# Minibinder variants against a Bacteroidota acetyltransferase

The target is a GCN5-related N-acetyltransferase from Bacteroidota.

Target sequence: MKVKTLENERAKLLALENYHYSDLLPLSKEVDLNAYGGSDISTGPKLKAYIKDAIERRELGTALPFIIFDKKLCKFAGSTRYGNIDDVNKIVHIGWTWLGEDFRGSGLNLHVKFLMLRYAFEKLRYERVEFRIDERNIRSRKAVEKLGAILEGIMRKDIITKNGRRRNSCCYSILKEEWEEIKNTRFIDILDNKEE

Starting binder: VISYEELLEKVREAYAEALREAIAQGKALPAAGRGRRLPPSSIAAYMAAMRKALREYGATPEQAREIEEAARRVLTTFDDSSS

Predicted starting complex, target first:
């Protein structure tokens, strides 16, 4: 099955392509963008390499990277991805999410997560969605916890961040059998505006 | 001769089959890109399956080199970043 575009009234997730470089470059240069992650996208060459790597992973079937468009502000807002795709065990990771400053705390990310969770569970029929979040990233940890994600453990000294810090990573999950309740409670405000 | 997109689909199928075979043999074969180095035996299993598919479906030498290089890069590097 080929994923093209995920969309609702607020957000549009388009397949990431090399020509999105210019749309993402101003955002990727923002100070402290992706401070908790291992990827460095802070220069043009580094962003270009990041996009190329994401597309290569898509070609091999291990990732589905997106560019995020905010329909309210009519602007590209950042990027997100399904990664570590395991189509045999029906497990996927949602992450590699970075939003420009103007788009954080705006409600956009809730729509992005809704679109990705719904597609993963309802269309792709995945059994388990994982998140991996820097232990220090309290905002992101609280965000997935509010969605009903369960903390399964902390991977000590998991990766080195772009700033050279060795981070501990929290592993969170949402299961397929939990999705209907999560959708109808944690995402109820989005569902009330959802067209078919 | 098949299209490049069709060739990539066969390579993706070979990747999935290698994972199923490892599970059937009681081996842990982690999905690529979990942010940890894959064991050499896992990398070898994925690469062998991909090479077999490339031969079976008639990849040109250039297609095979490009796909194998990309696959090795993907299987040997960390890619674990989240907001």

Every structure and binding outcome here is a computed prediction, not a measurement.

## Design 1

Problem: What do R12E, D79P and S82A do to the starting binder's affinity?

Solution: They lower predicted affinity, so the start remains the parent, the best design so far. No reliable pose emerges. Losing binder D79's salt bridges to target R57 and R81 may matter, as may losing binder R12's hydrogen bond to target E59's backbone.

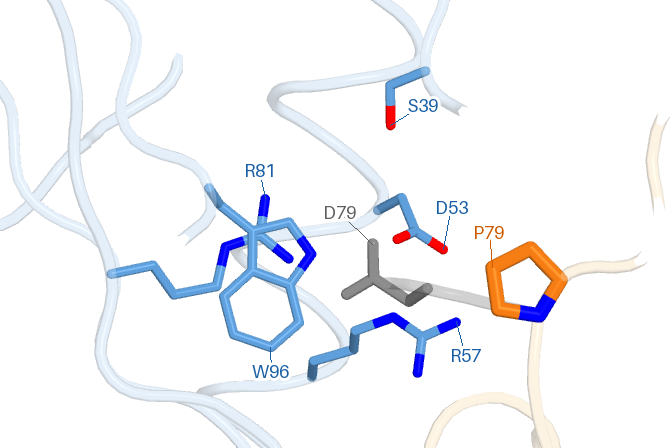
D79P overlaid on the parent's pose, with the old side chain gray, the new orange, and target residues including R57, R81 and W96 blue. Only one of the repeated predictions is pictured each time, with dashes for its possible hydrogen bonds; some don't hold up in repeat predictions, and the text doesn't count them.

## Design 2

Problem: True or false: the R12I, G35Y, S83L variant binds less tightly than the parent.

Solution: True, predicted binding weakens, and the parent stays. The pose is uncertain. Isoleucine cannot reproduce binder R12's side-chain hydrogen bond, one possible cause.

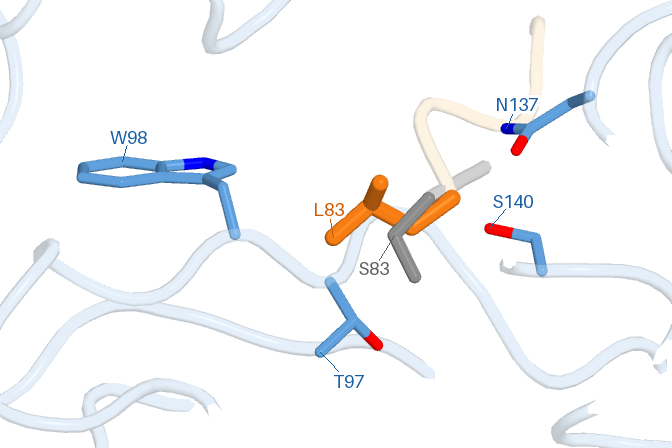
S83L near target N137 and S140.

## Design 3

Problem: Do A16R, A70I and D80Y cost anything in binding?

Solution: No, predicted binding improves, making this the parent. Binder R16 reaches target D87, and binder I70 meets target E56. Binder position 80 trades a salt bridge with target R167 for packing against target G38 and I159 and a backbone hydrogen bond to W96. The larger side chains may fill the interface better, though none can be credited alone.

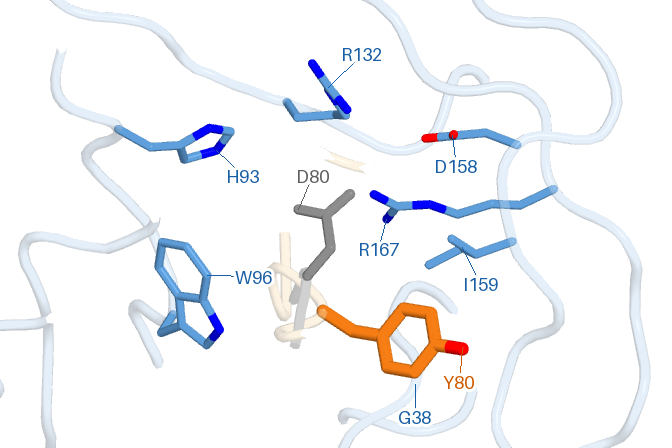
D80Y near target G38, W96, I159 and R167.

## Design 4

Problem: Would R36M, R73L and V74E be a step backward?

Solution: Yes, modelled binding worsens, and the parent stays. The binder cannot be placed confidently. R73L removes a salt bridge to target E56, while V74E probably puts an unwelcome negative charge beside target E56 and L60.

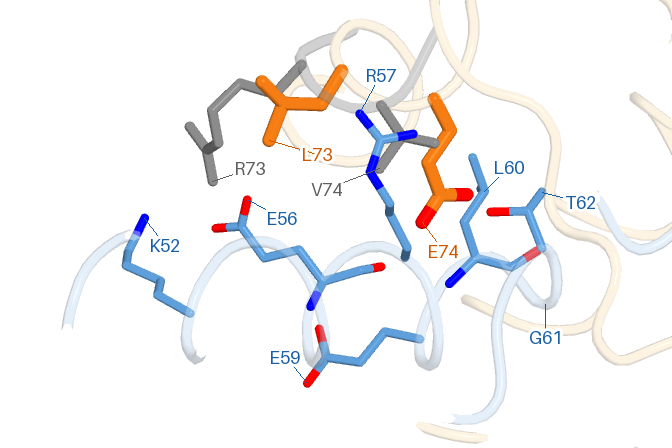
R73L and V74E overlaid on the parent's pose, near target E56, R57 and L60.

## Design 5

Problem: Is the binder worse after G33I and F78L?

Solution: No, predicted binding is about the same, and the parent stays. Binder position 33 loses its backbone hydrogen bond to target N84, and binder L78 only grazes target I159, suggesting neither original contact is essential.

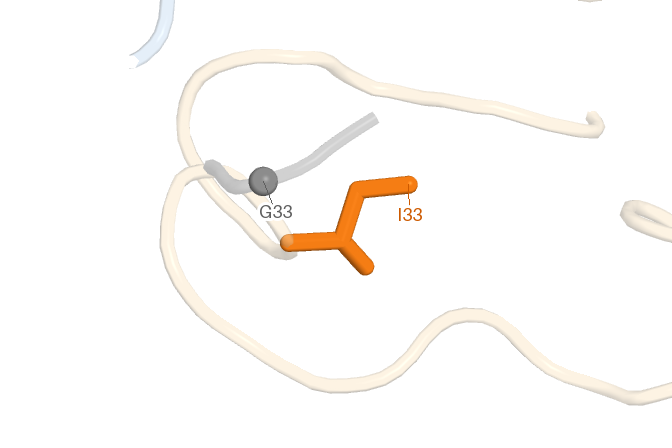
G33I, with the parent overlaid on the new pose and no target residue close enough to draw.

## Design 6

Problem: Say whether R73Y and Y80A raise binding.

Solution: They don't; predicted binding is flat, and neither is kept. Binder position 73 exchanges its salt bridge with target E56 for a hydrogen bond to D53, shedding a like charge near target K52. Binder A80 retains only the packing on target I159. Gains and losses may cancel.

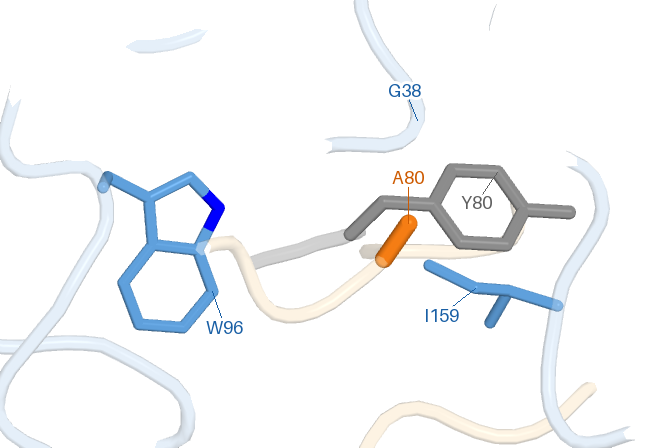
Y80A near target G38, W96 and I159.

## Design 7

Problem: What do R16E and S81W do to affinity?

Solution: They lower computed affinity, and the parent stays. Binder E16 brings a negative charge near target D87. Binder W81 touches more of the target, including N34, I41 and W98, but repulsion or crowding may outweigh that.

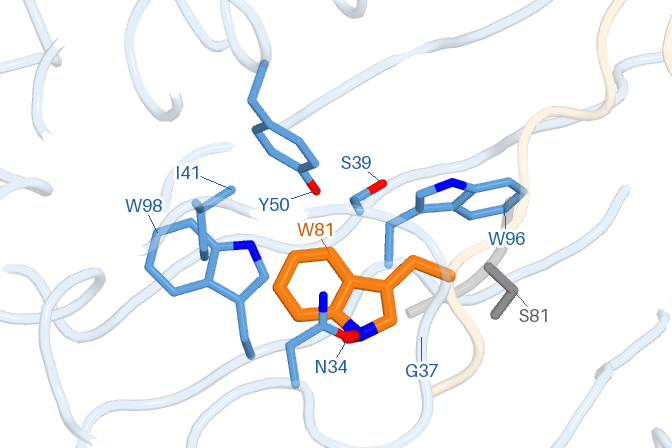
S81W near target N34, I41, W96 and W98.

## Design 8

Problem: True or false: the Y15L, M50I variant binds less tightly than the parent.

Solution: False; it is predicted to bind far more tightly and becomes the parent. Binder L15 only brushes target L60, and binder position 50 loses its contact there. The contacts do not explain the gain.

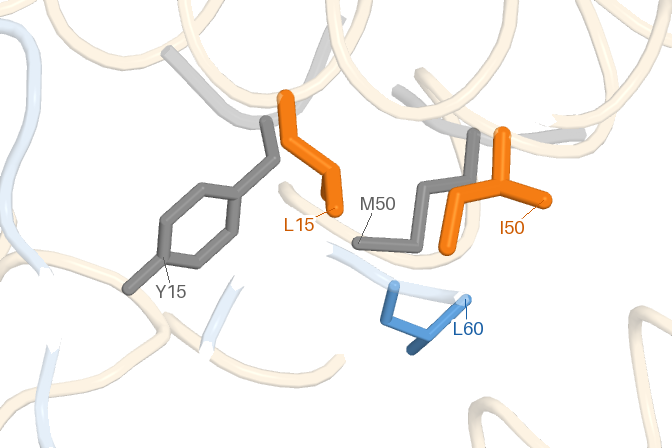
Y15L and M50I with target L60.

## Design 9

Problem: Do R20F and V74F cost anything in binding?

Solution: Yes, much predicted binding is lost, and neither is kept. No dependable pose results. The parent's V74 nestles against target E56, R57 and L60, where a ring may fit poorly, though replacing binder R20 beside target V88 could also contribute.

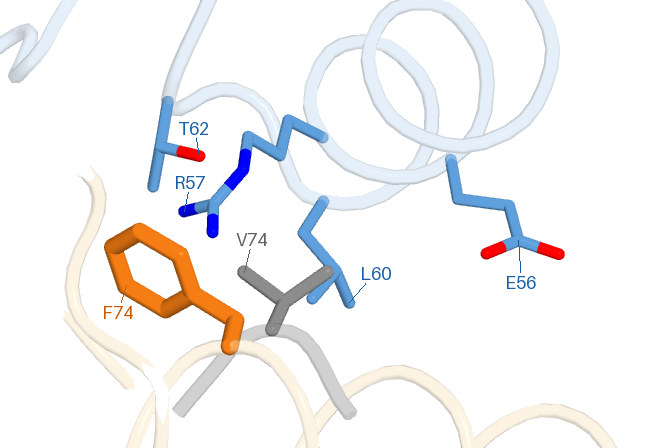
V74F near target E56, R57 and L60.

## Design 10

Problem: Would L19N, T77D and S81V be a step backward?

Solution: Yes, modelled binding worsens sharply, and the parent stays. Binder N19 scarcely reaches target V88, while binder D77 hydrogen-bonds to target R57 through its backbone. Binder V81 adds contacts with target H93 and R132. Lost packing at 19 or crowding at 81 may be responsible.

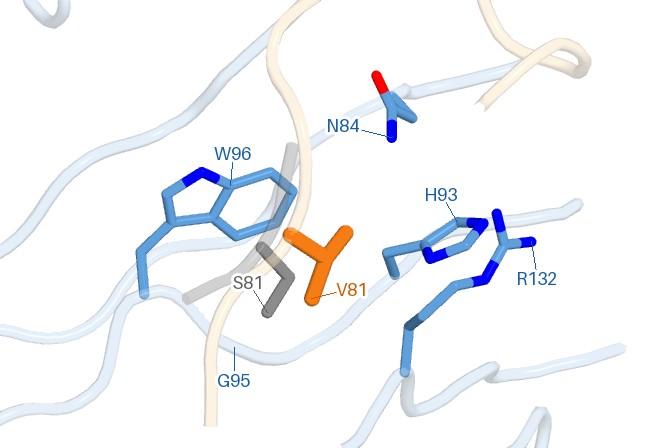
S81V near target H93, W96 and R132.

## Design 11

Problem: Is the binder worse after R16Y and V74Y?

Solution: Yes, it is predicted to bind far worse, and the parent stays. The pose is unresolved, but R16Y removes a positive charge beside target D87, and V74Y may be too bulky for the target helix.

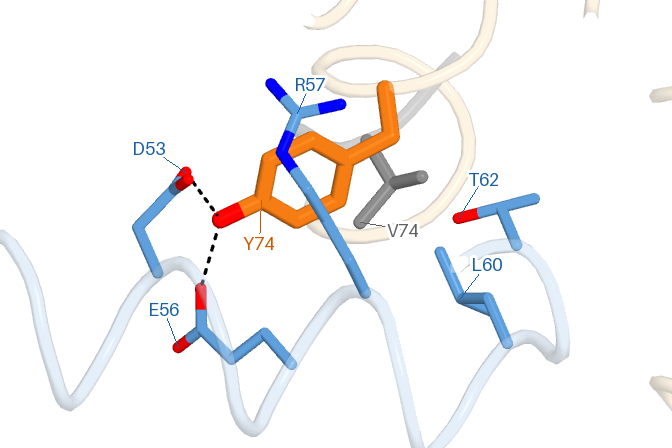
V74Y near target E56, R57 and L60.

## Design 12

Problem: Say whether I70N and S81L raise binding.

Solution: They don't; they lower predicted binding and are dropped. Polar binder N70 loses the hydrophobic contact with target L60. Binder L81 reaches target G37 and S39 but may displace the tail, since binder S83 loses its backbone hydrogen bond with target D134.

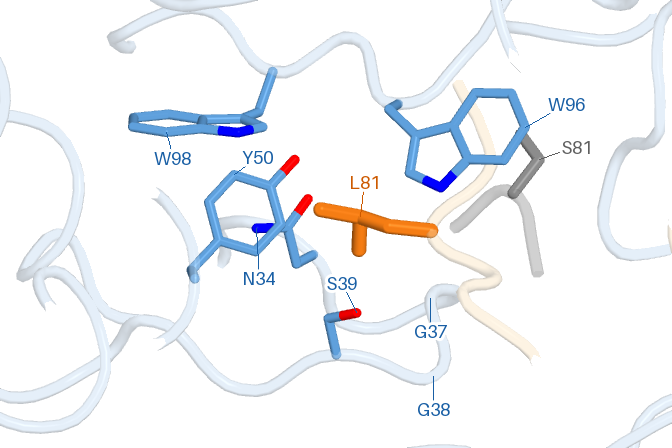
S81L near target G37, S39 and W96.

## Design 13

Problem: What do R16A and R20Q do to affinity?

Solution: They greatly lower predicted affinity, and the parent stays. Binder A16 loses target D87 and hardly reaches V88, which binder Q20 still touches. Removing both arginines plausibly weakens attraction to this acidic target loop.

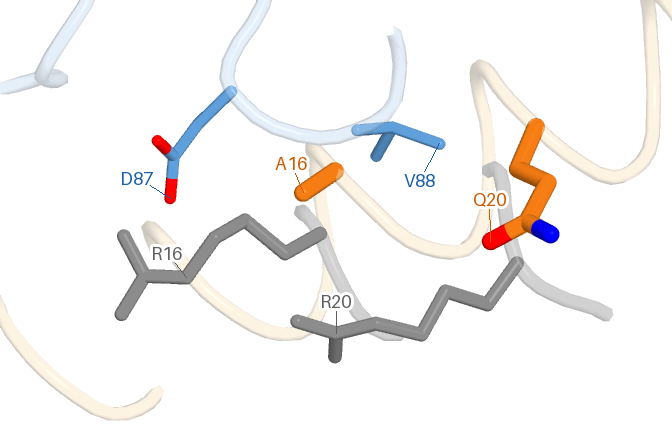
R16A and R20Q near target D87 and V88.

## Design 14

Problem: True or false: the L19Q, F78P variant binds less tightly than the parent.

Solution: False; predicted binding tightens, making this the parent. Binder Q19 still rests against target V88 and adds a hydrogen bond to D86. Binder P78 gives up packing on target I159 but may stiffen its own loop. Either substitution could account for the gain.

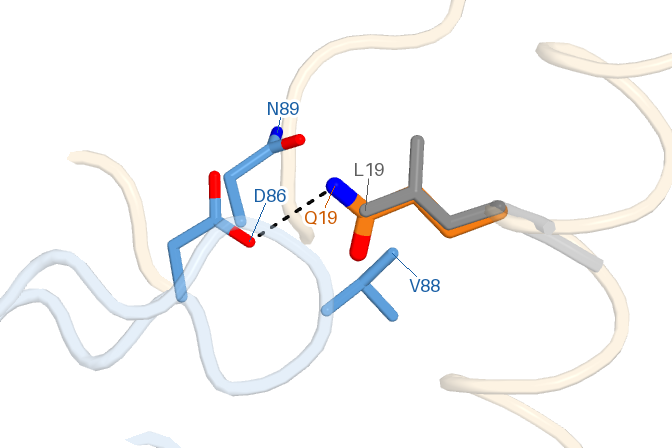
L19Q near target D86, V88 and N89.

## Design 15

Problem: Do V74Y and S81T cost anything in binding?

Solution: Yes, predicted binding falls, and the parent stays. Binder Y74 adds contact with target D53 and a hydrogen bond to E56, while binder T81 still meets target W96. These contacts leave the loss unexplained, though extra bulk may strain the fit.

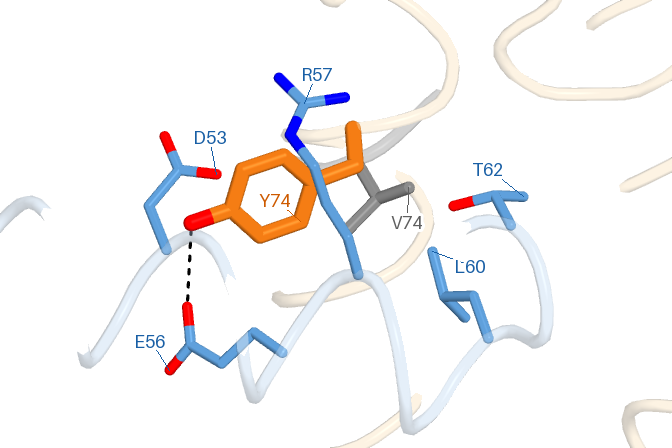
V74Y near target D53, E56, R57 and L60.

## What does this target want from a binder?

Design 14 is the overall best, predicted to bind far better than the start. It carries Y15L, A16R, L19Q, M50I, A70I, F78P and D80Y.

Final binder: VISYEELLEKVREALREAQREAIAQGKALPAAGRGRRLPPSSIAAYMAAIRKALREYGATPEQAREIEEIARRVLTTPDYSSS

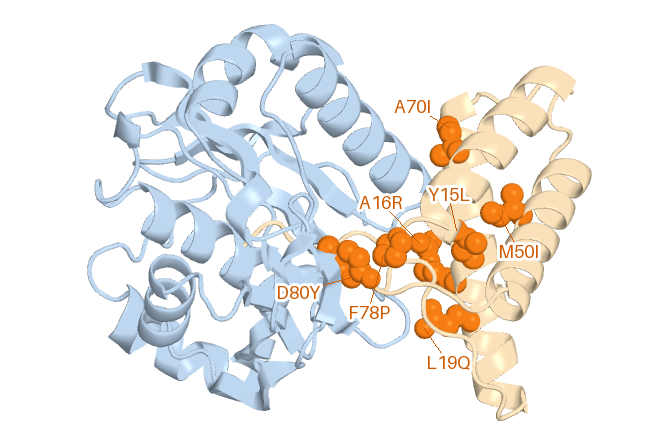
The final complex, with the target pale blue, the binder pale orange and substituted side chains as orange spheres.

On the binder's first helix, the predictions favor arginines at 16 and 20 and glutamine at 19, facing the target's D86–V88 loop, with binder R12 reaching target E59's backbone. They also favor binder L15 and I50 together, despite little direct contact.

Against the target helix bearing E56, R57 and L60, they favor hydrophobic I70 and compact V74. In the binder's tail, acidic D79 pairs with target R57 and R81, and small S81 lies against target W96. Binder positions 33, 73, 78 and 80 appear more tolerant.

The predictions argue against removing binder arginines 12, 16 or 20, putting a ring or negative charge at 74, or enlarging 81. Each of these changes comes with other substitutions, so its individual cost remains an inference.